Q: How can a small protein grip a surface where oily patches lie among charged and polar groups?

A: It has to cover the patches without stranding charges away from water. Here the surface belongs to an AAA family ATPase from Megamonas. All structures and outcomes are computed and would need experiments to confirm them.

Q: The target sequence is: MEQSNVGKLFEGKTFNNFKILPATENAYNDCLDFCTNYIPKCRGLRLHGRYGCGKTHLAAAILNNLLKQNIPSMMIVTANLFDCIKQGFNDKEKALIATELVNKAKQVDVLILDDFGAEKDRDSNGNLKMVGSWERENLFLLINTRYENNLTTIITTNYNMQELFELFGERIMSRIAEMTISVGMKGAENYRIRLAQVV

The starting minibinder is: MSDSDVSNESKLALILGLVDMLINLIIEKYGDDPDARFEIKLEIRLEFRNGRISKVKAKLEVKGTTEDREIRKAVETITRILKRL

A model of the two together, with the target as the first chain:
């Protein structure tokens, strides 16, 4: 998987080898339907659920399926993106690598950001701690560039809506809310709103 | 990312995305609880000019049989965002 930043870690994770459980069946079907119905610039997915529930496997399955369809797609563990950028602060060669990675992430048809919000995330009082300002600024630039170009973005996260707003703030999360559709690992059956009234 | 830079079509997409996130939060926390009941009312007002949306306003009300701090905070966050539209 030349186009995946974490290729070997996600290699071989497919829909065919995902163990479907009652709690994950709806999410599995939603992810498969996304791939089957994919069109350029469609809304992405927001996969959420508890640690270990199969979010990363399903995200990797999406990646591998889209790549087999020759759809340019890329999957990055979110913290590794920031680590890559940070390594470039004092190393010119690593700075070029980071610049290339970020530019590719801004432009690829489908970007998967795995483990969104997986940093030290609580202060000494146990409250969720907002992500640092340089991380937020770099993340916002990436997300907003994709938003402005209607590019498909998928995230996986262990955090619910309120926790994500506390971690990243309203600017980033309003873009994410507009760009993605929720997929819960405990079932998203019948939840989709069909708004019947338009005034 | 100011409210003044967002098109009316984008405002509608944002409203629907925020409600999507809220409903998923409720399902995640209470989807297996047969005694939990939630009523979600979303009112969207659209005005049109020259075949395009010229105004978007929305109001969200949520009632439930269970007090939940995270749901209350989520509704407050959405309400604040909707007031700025």
């Amino acid at each position: 998987m030349e186009q995946s930043n974490v290729g070997k870690l996600f290699e071989g994770k497919t829909f065919n080898n995902f163990k479907i459980l009652p709690a994950t069946e709806n999410a599995y079907n939603d992810c498969l339907d996304f791939c089957t119905n994919y069109i350029p610039k469609c809304r992405g997915l927001r996969l959420h659920g508890r640690y270990g529930c199969g979010k990363t496997h399903l995200a990797a399955a999406i990646l591998n399926n889209l790549l087999k369809q020759n759809i340019p797609s890329m999957m990055i563990v979110t913290a590794n993106l920031f680590d890559c950028i940070k390594q470039g602060f004092n190393d010119k060669e690593k700075a070029l690598i980071a610049t290339e990675l970020v530019n590719k992430a801004k432009q690829v048809d489908v970007l998967i950001l795995d483990d969104f919000g997986a940093e030290k995330d609580r202060d000494s009082n146990g409250n969720l701690k907002m992500v640092g300002s340089w991380e937020r600024e770099n993340l916002f630039l990436l997300i907003n560039t994709r938003y402005e170009n209607n590019l498909t973005t998928i995230i996986t996260t262990n955090y619910n809506m309120q926790e994500l707003f506390e971690l990243f703030g309203e600017r980033i999360m309003s873009r994410i809310a507009e760009m993605t559709i929720s997929v819960g690992m405990k079932g998203a059956e019948n939840y989709r709103i069909r708004l019947a009234q338009v005034v | 990312m100011s409210d003044s830079d967002v098109s009316n079509e984008s405002k509608l997409a944002l409203i629907l995305g925020l409600v999507d996130m809220l409903i998923n939060l409720i399902i995640e926390k209470y989807g297996d609880d047969p005694d939990a009941r939630f009523e979600i009312k979303l009112e969207i007002r659209l005005e049109f000019r020259n075949g395009r949306i010229s105004k978007v306003k929305a109001k969200l009300e949520v009632k439930g049989t269970t007090e939940d701090r995270e749901i209350r905070k989520a509704v407050e966050t959405i309400t604040r965002i909707l007031k700025r539209l």

The first trial is Met1Ile/Leu18Gly/Leu46Phe. Binder Met1 touches target Arg175, Leu18 touches target Ala177, and Leu46 has no steady partner. What happens?

A: The modelled interface deteriorates sharply, leaving no reliable pose. Glycine may loosen the first helix, though the three effects cannot be separated.

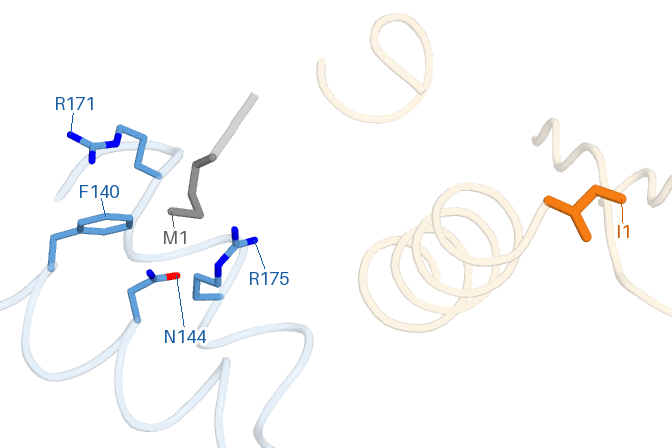
Met1Ile overlaid on the earlier pose near target Arg175, with the old side chain gray, the new orange and target residues blue. In every panel, a dashed line is a polar contact in that particular model; the text counts only contacts that most of the models share.

Q: In Leu22Val/Glu28Asn/Leu46Pro, Leu22 grazes target Met161, Glu28 rests on His48, and Leu46 lacks a partner. The result?

A: Predicted binding is far weaker, with no dependable placement. Proline may disrupt the binder's strand.

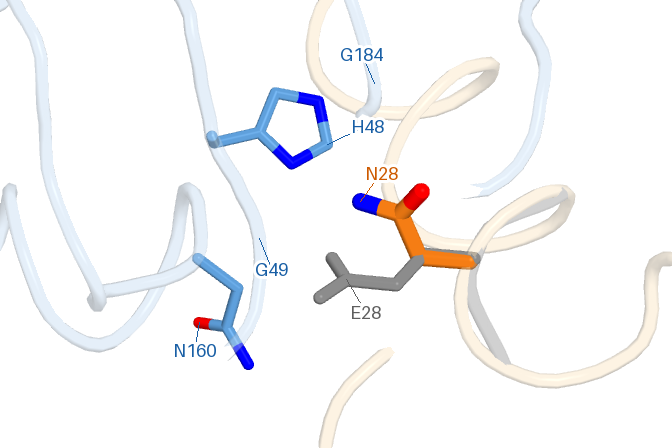
Glu28Asn overlaid on the earlier pose near target His48 and Asn160.

Q: What about Val6Arg/Ile27Asp? Val6 has no steady contact, and Ile27 brushes target Gly187.

A: The modelled interface improves, making this the current lead. Arg6 hydrogen-bonds to target Tyr147 and forms a salt bridge with Glu178, despite the nearby positive Arg175. Asp27 meets target Lys186. Both plausibly supply complementary charge.

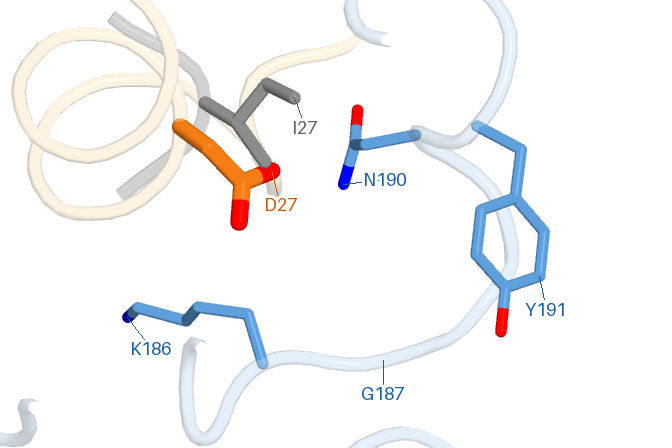
Ile27Asp beside target Lys186 and Gly187.

Q: And Asp20Leu/Leu22Met/Lys73Thr? Asp20 bonds to target Arg46 and Ser182, Leu22 grazes Met161, and Lys73 touches Gln162.

A: This is expected to hurt badly, and no convincing complex emerges. Leucine cannot supply the salt bridge or hydrogen bonds, a likely contributor.

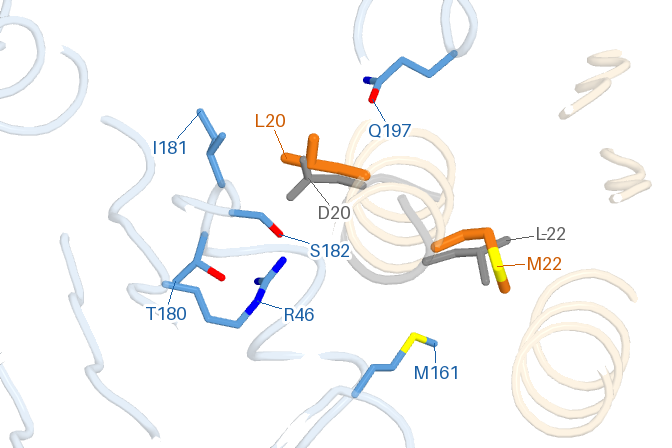
Asp20Leu/Leu22Met overlaid on the earlier pose near target Arg46, Ser182 and Met161.

Q: Glu28 contacts target His48 and Lys186, while Arg84 pairs with Glu170. How does Glu28Phe/Arg84Gly fare?

A: Predicted binding is weaker. Phe28 touches the same partners, but Gly84 loses its salt bridge, as does binder Asp32 with target Lys186. Those losses probably matter.

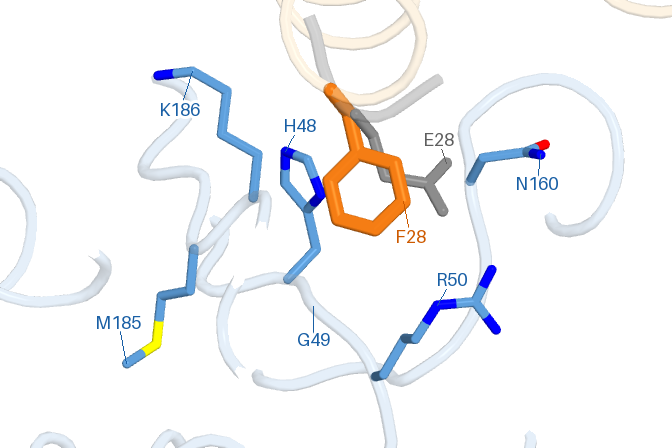
Glu28Phe beside target His48 and Lys186.

Q: Leu22Ile/Lys73Ile alters the residues next to target Met161 and Gln162. Any effect?

A: The modelled interface is about as good, so the current lead stays. The isoleucines pack on those same partners, suggesting that Lys73's charge is dispensable here.

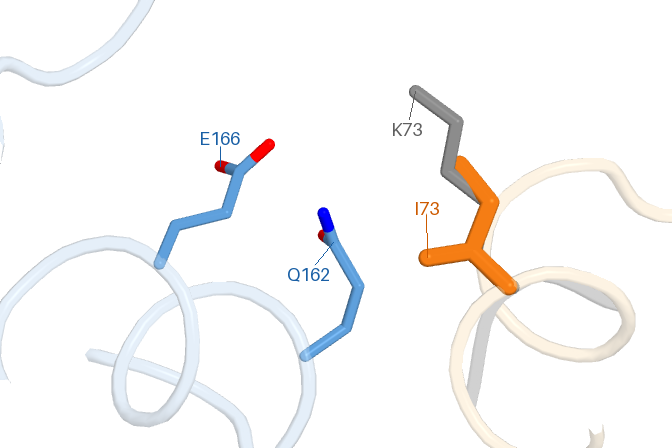
Lys73Ile beside target Gln162 and Glu166.

Q: Consider Leu14Asn/Glu70Ser/Arg80Tyr. Leu14 lies against target Ser174, Glu70 hydrogen-bonds to Asn160, and Arg80 pairs with Glu170.

A: Predicted binding is much weaker, and the pose becomes uncertain. Losing hydrophobic cover or the charge pair could each contribute.

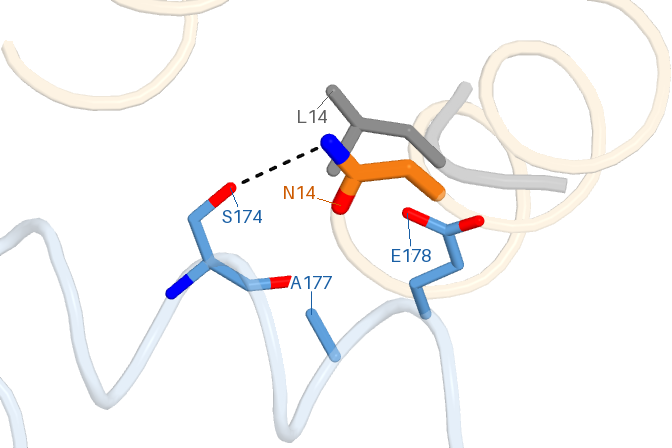
Leu14Asn near target Ser174, Ala177 and Glu178.

Q: What of Asp3Gln/Leu14Asn/Leu22Pro? Asp3 pairs with target Arg175, while the leucines border Ser174 and Met161.

A: The modelled interface deteriorates severely, with no trustworthy pose. Proline can break a helix, so Asn14 cannot be singled out.

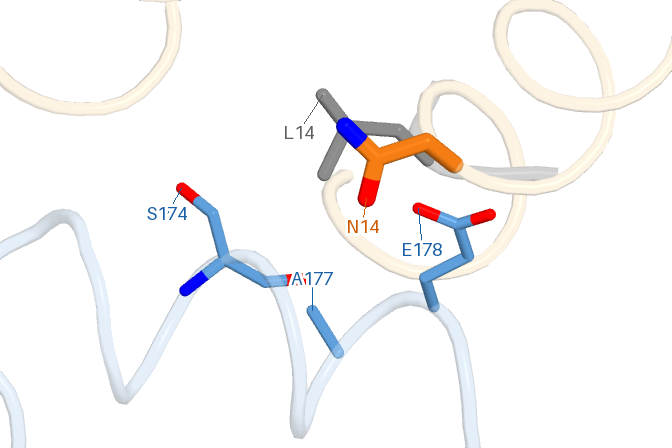
Leu14Asn overlaid on the earlier pose near target Ser174 and Ala177.

Q: In Ser10Phe/Tyr30His/Arg37Gln, only Ser10 has steady partners, hydrogen-bonding to target Tyr147 and Glu178. What follows?

A: Predicted binding is far weaker. Phe10 packs on Tyr147 without those bonds, and binder Asp3 and Arg6 lose their links to target Arg175 and Tyr147, respectively. The ring may crowd this polar network.

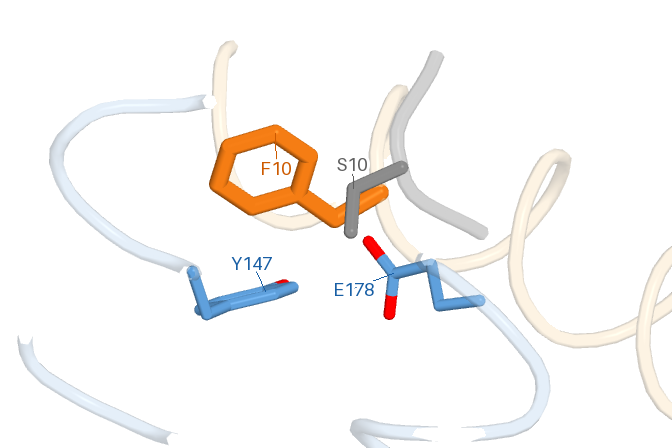
Ser10Phe beside target Tyr147 and Glu178.

Q: And Leu22His/Leu25Arg, where the leucines lie by target Met161 and Asn160?

A: The pair is expected to hurt greatly, and the binder finds no reliable position. Bulky polar groups may fit poorly beside the methionine.

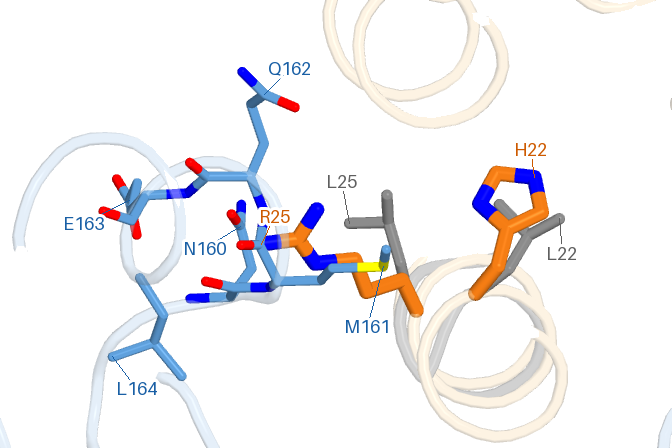
Leu22His/Leu25Arg overlaid on the earlier pose near target Asn160 and Met161.

Q: Asp27 touches target Lys186, and Ile78 touches Met161. What does Asp27Ile/Ile78Asp do?

A: The modelled interface deteriorates drastically, leaving no credible pose. The starting design accommodates Ile27, so burying a charge at position 78 is the likelier cause.

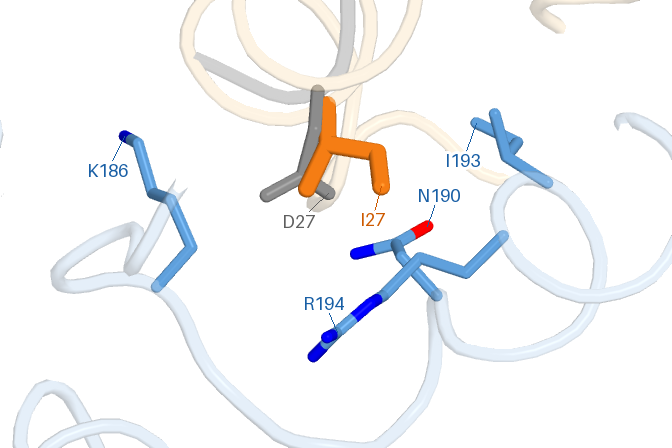
Asp27Ile overlaid on the earlier pose near target Lys186 and Ile193.

Q: How about Arg6Val/Asn24Asp? Arg6 bonds to target Tyr147 and Glu178, while Asn24 hydrogen-bonds to His48 and touches Ser182.

A: Predicted binding is weaker. Asp24 adds a hydrogen bond to Ser182, but Val6 has no steady partner, and binder Asp3 and Ser10 also lose bonds. That suggests Arg6 supports its neighbours.

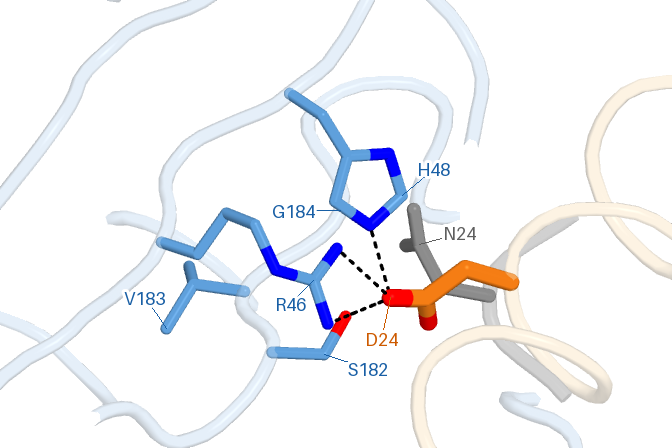
Asn24Asp beside target Arg46, His48 and Ser182.

Q: Take Ala13Arg/Asp20Glu/Asn24Asp. Ala13 touches target Glu178, Asp20 bonds to Arg46 and Ser182, and Asn24 to His48.

A: Predicted binding is stronger, and this becomes the current lead. Arg13 pairs with Glu178, Glu20 holds Arg46 and the Ser182 backbone, and Asp24 hydrogen-bonds to His48 and Ser182. Better charge matching seems likely, though no replacement is isolated.

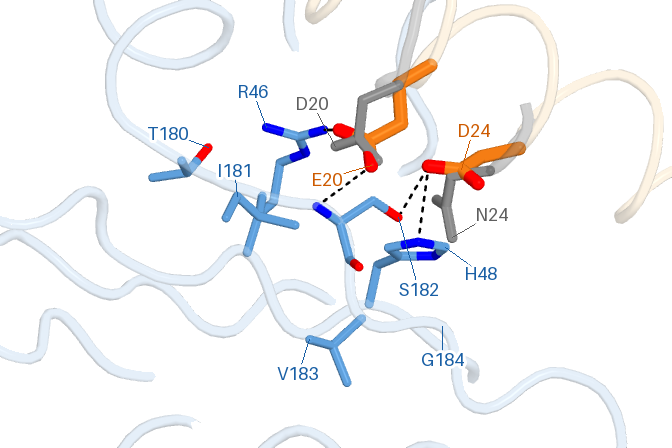
Asp20Glu/Asn24Asp beside target Arg46, His48 and Ser182.

Q: What about Leu14Lys/Asp24Tyr/Arg84Tyr? Leu14 touches target Ser174, Asp24 bonds to His48 and Ser182, and Arg84 pairs with Glu170.

A: The modelled interface deteriorates greatly. Lys14 reaches Glu178 without a salt bridge, Tyr24 merely packs, and Tyr84 loses contact. Packing apparently cannot make up for the polar bonds.

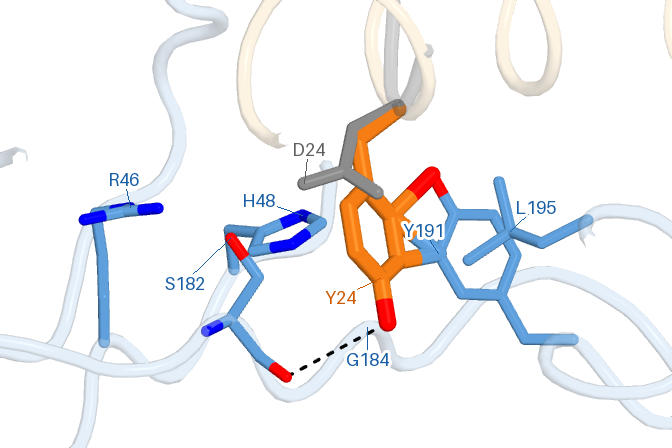
Asp24Tyr beside target His48 and Ser182.

Q: And Ser10Asp/Glu20Gly/Glu28Arg? Ser10 bonds to target Tyr147 and Glu178, Glu20 to Arg46 and Ser182, and Glu28 skims Asn160 and Lys186.

A: These are expected to hurt severely. Arg28 bonds to the target backbone at Asn158 and Tyr159, but Gly20 hardly reaches Arg46. Asp10 probably repels Glu178, which loses its salt bridge with binder Arg13.

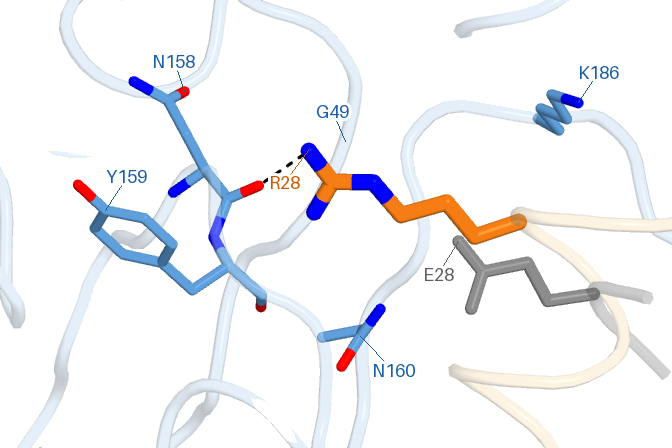
Glu28Arg beside target Asn158 and Tyr159.

Q: In Arg6Tyr/Met21Ala/Glu28Gly, Arg6 bonds to target Tyr147 and Glu178, Met21 packs on Arg46, Met161 and Ala177, and Glu28 skims Asn160 and Lys186. The outcome?

A: Predicted binding is much weaker. Tyr6 bonds to target Arg175 instead, Gly28 makes a backbone bond to Lys186, and Ala21 keeps only Met161. A central cavity and the lost salt bridge could both contribute.

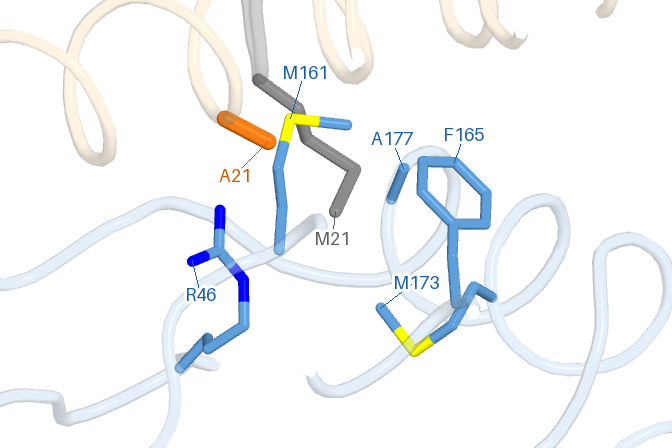
Met21Ala among target Arg46, Met161, Phe165 and Ala177.

Q: How does Asp27Tyr/Glu67Pro/Ala74Phe fare? Asp27 touches target Lys186, Glu67 has no steady partner, and Ala74 contacts Met161 and Gln162.

A: The modelled interface improves, giving a new current lead. Tyr27 packs on target Tyr191, and Phe74 spans Met161, Gln162 and Phe165, while Pro67 stays clear. Binder Met21 gains packing as Ile78 and Ile81 lose some. The rings plausibly cover hydrophobic surface better, though credit is shared.

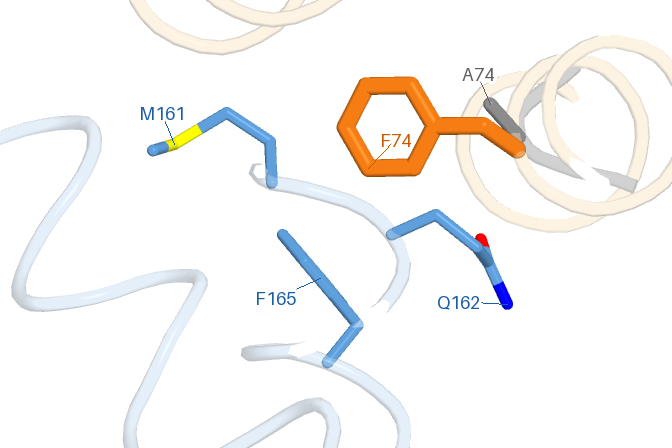
Ala74Phe against target Met161, Gln162 and Phe165.

Q: Which design is best overall?

A: That one, with far stronger predicted binding than the start and a confidently modelled interface. It carries Val6Arg/Ala13Arg/Asp20Glu/Asn24Asp/Ile27Tyr/Glu67Pro/Ala74Phe.

Its sequence is: MSDSDRSNESKLRLILGLVEMLIDLIYEKYGDDPDARFEIKLEIRLEFRNGRISKVKAKLEVKGTTPDREIRKFVETITRILKRL

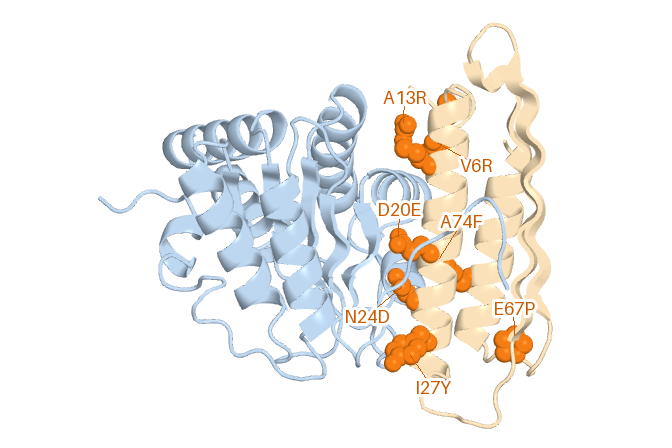
The final complex, with the target pale blue, the binder pale orange and side chains that differ from the start as orange spheres.

Q: What does this target want from a binder?

A: The predictions favor a hydrophobic centre, with binder Met21 and Phe74 covering target Met161 and Phe165, and Leu14 and Leu18 against Ser174 and Ala177. Tyr27 adds aromatic packing on target Tyr191.

Around that, they favor matched charges: acids at binder positions 20 and 24 for target Arg46, His48 and Ser182, and arginines at 6 and 13 for Glu178 and at 80 and 84 for Glu170. Binder position 10 suits a small, neutral hydrogen-bonder like serine.

They disfavor shrinking or charging the hydrophobic residues, trading polar bonds for bulk, placing an acid beside target Glu178, and putting proline or glycine within helices or strands. Since every trial combines replacements, each preference remains an inference.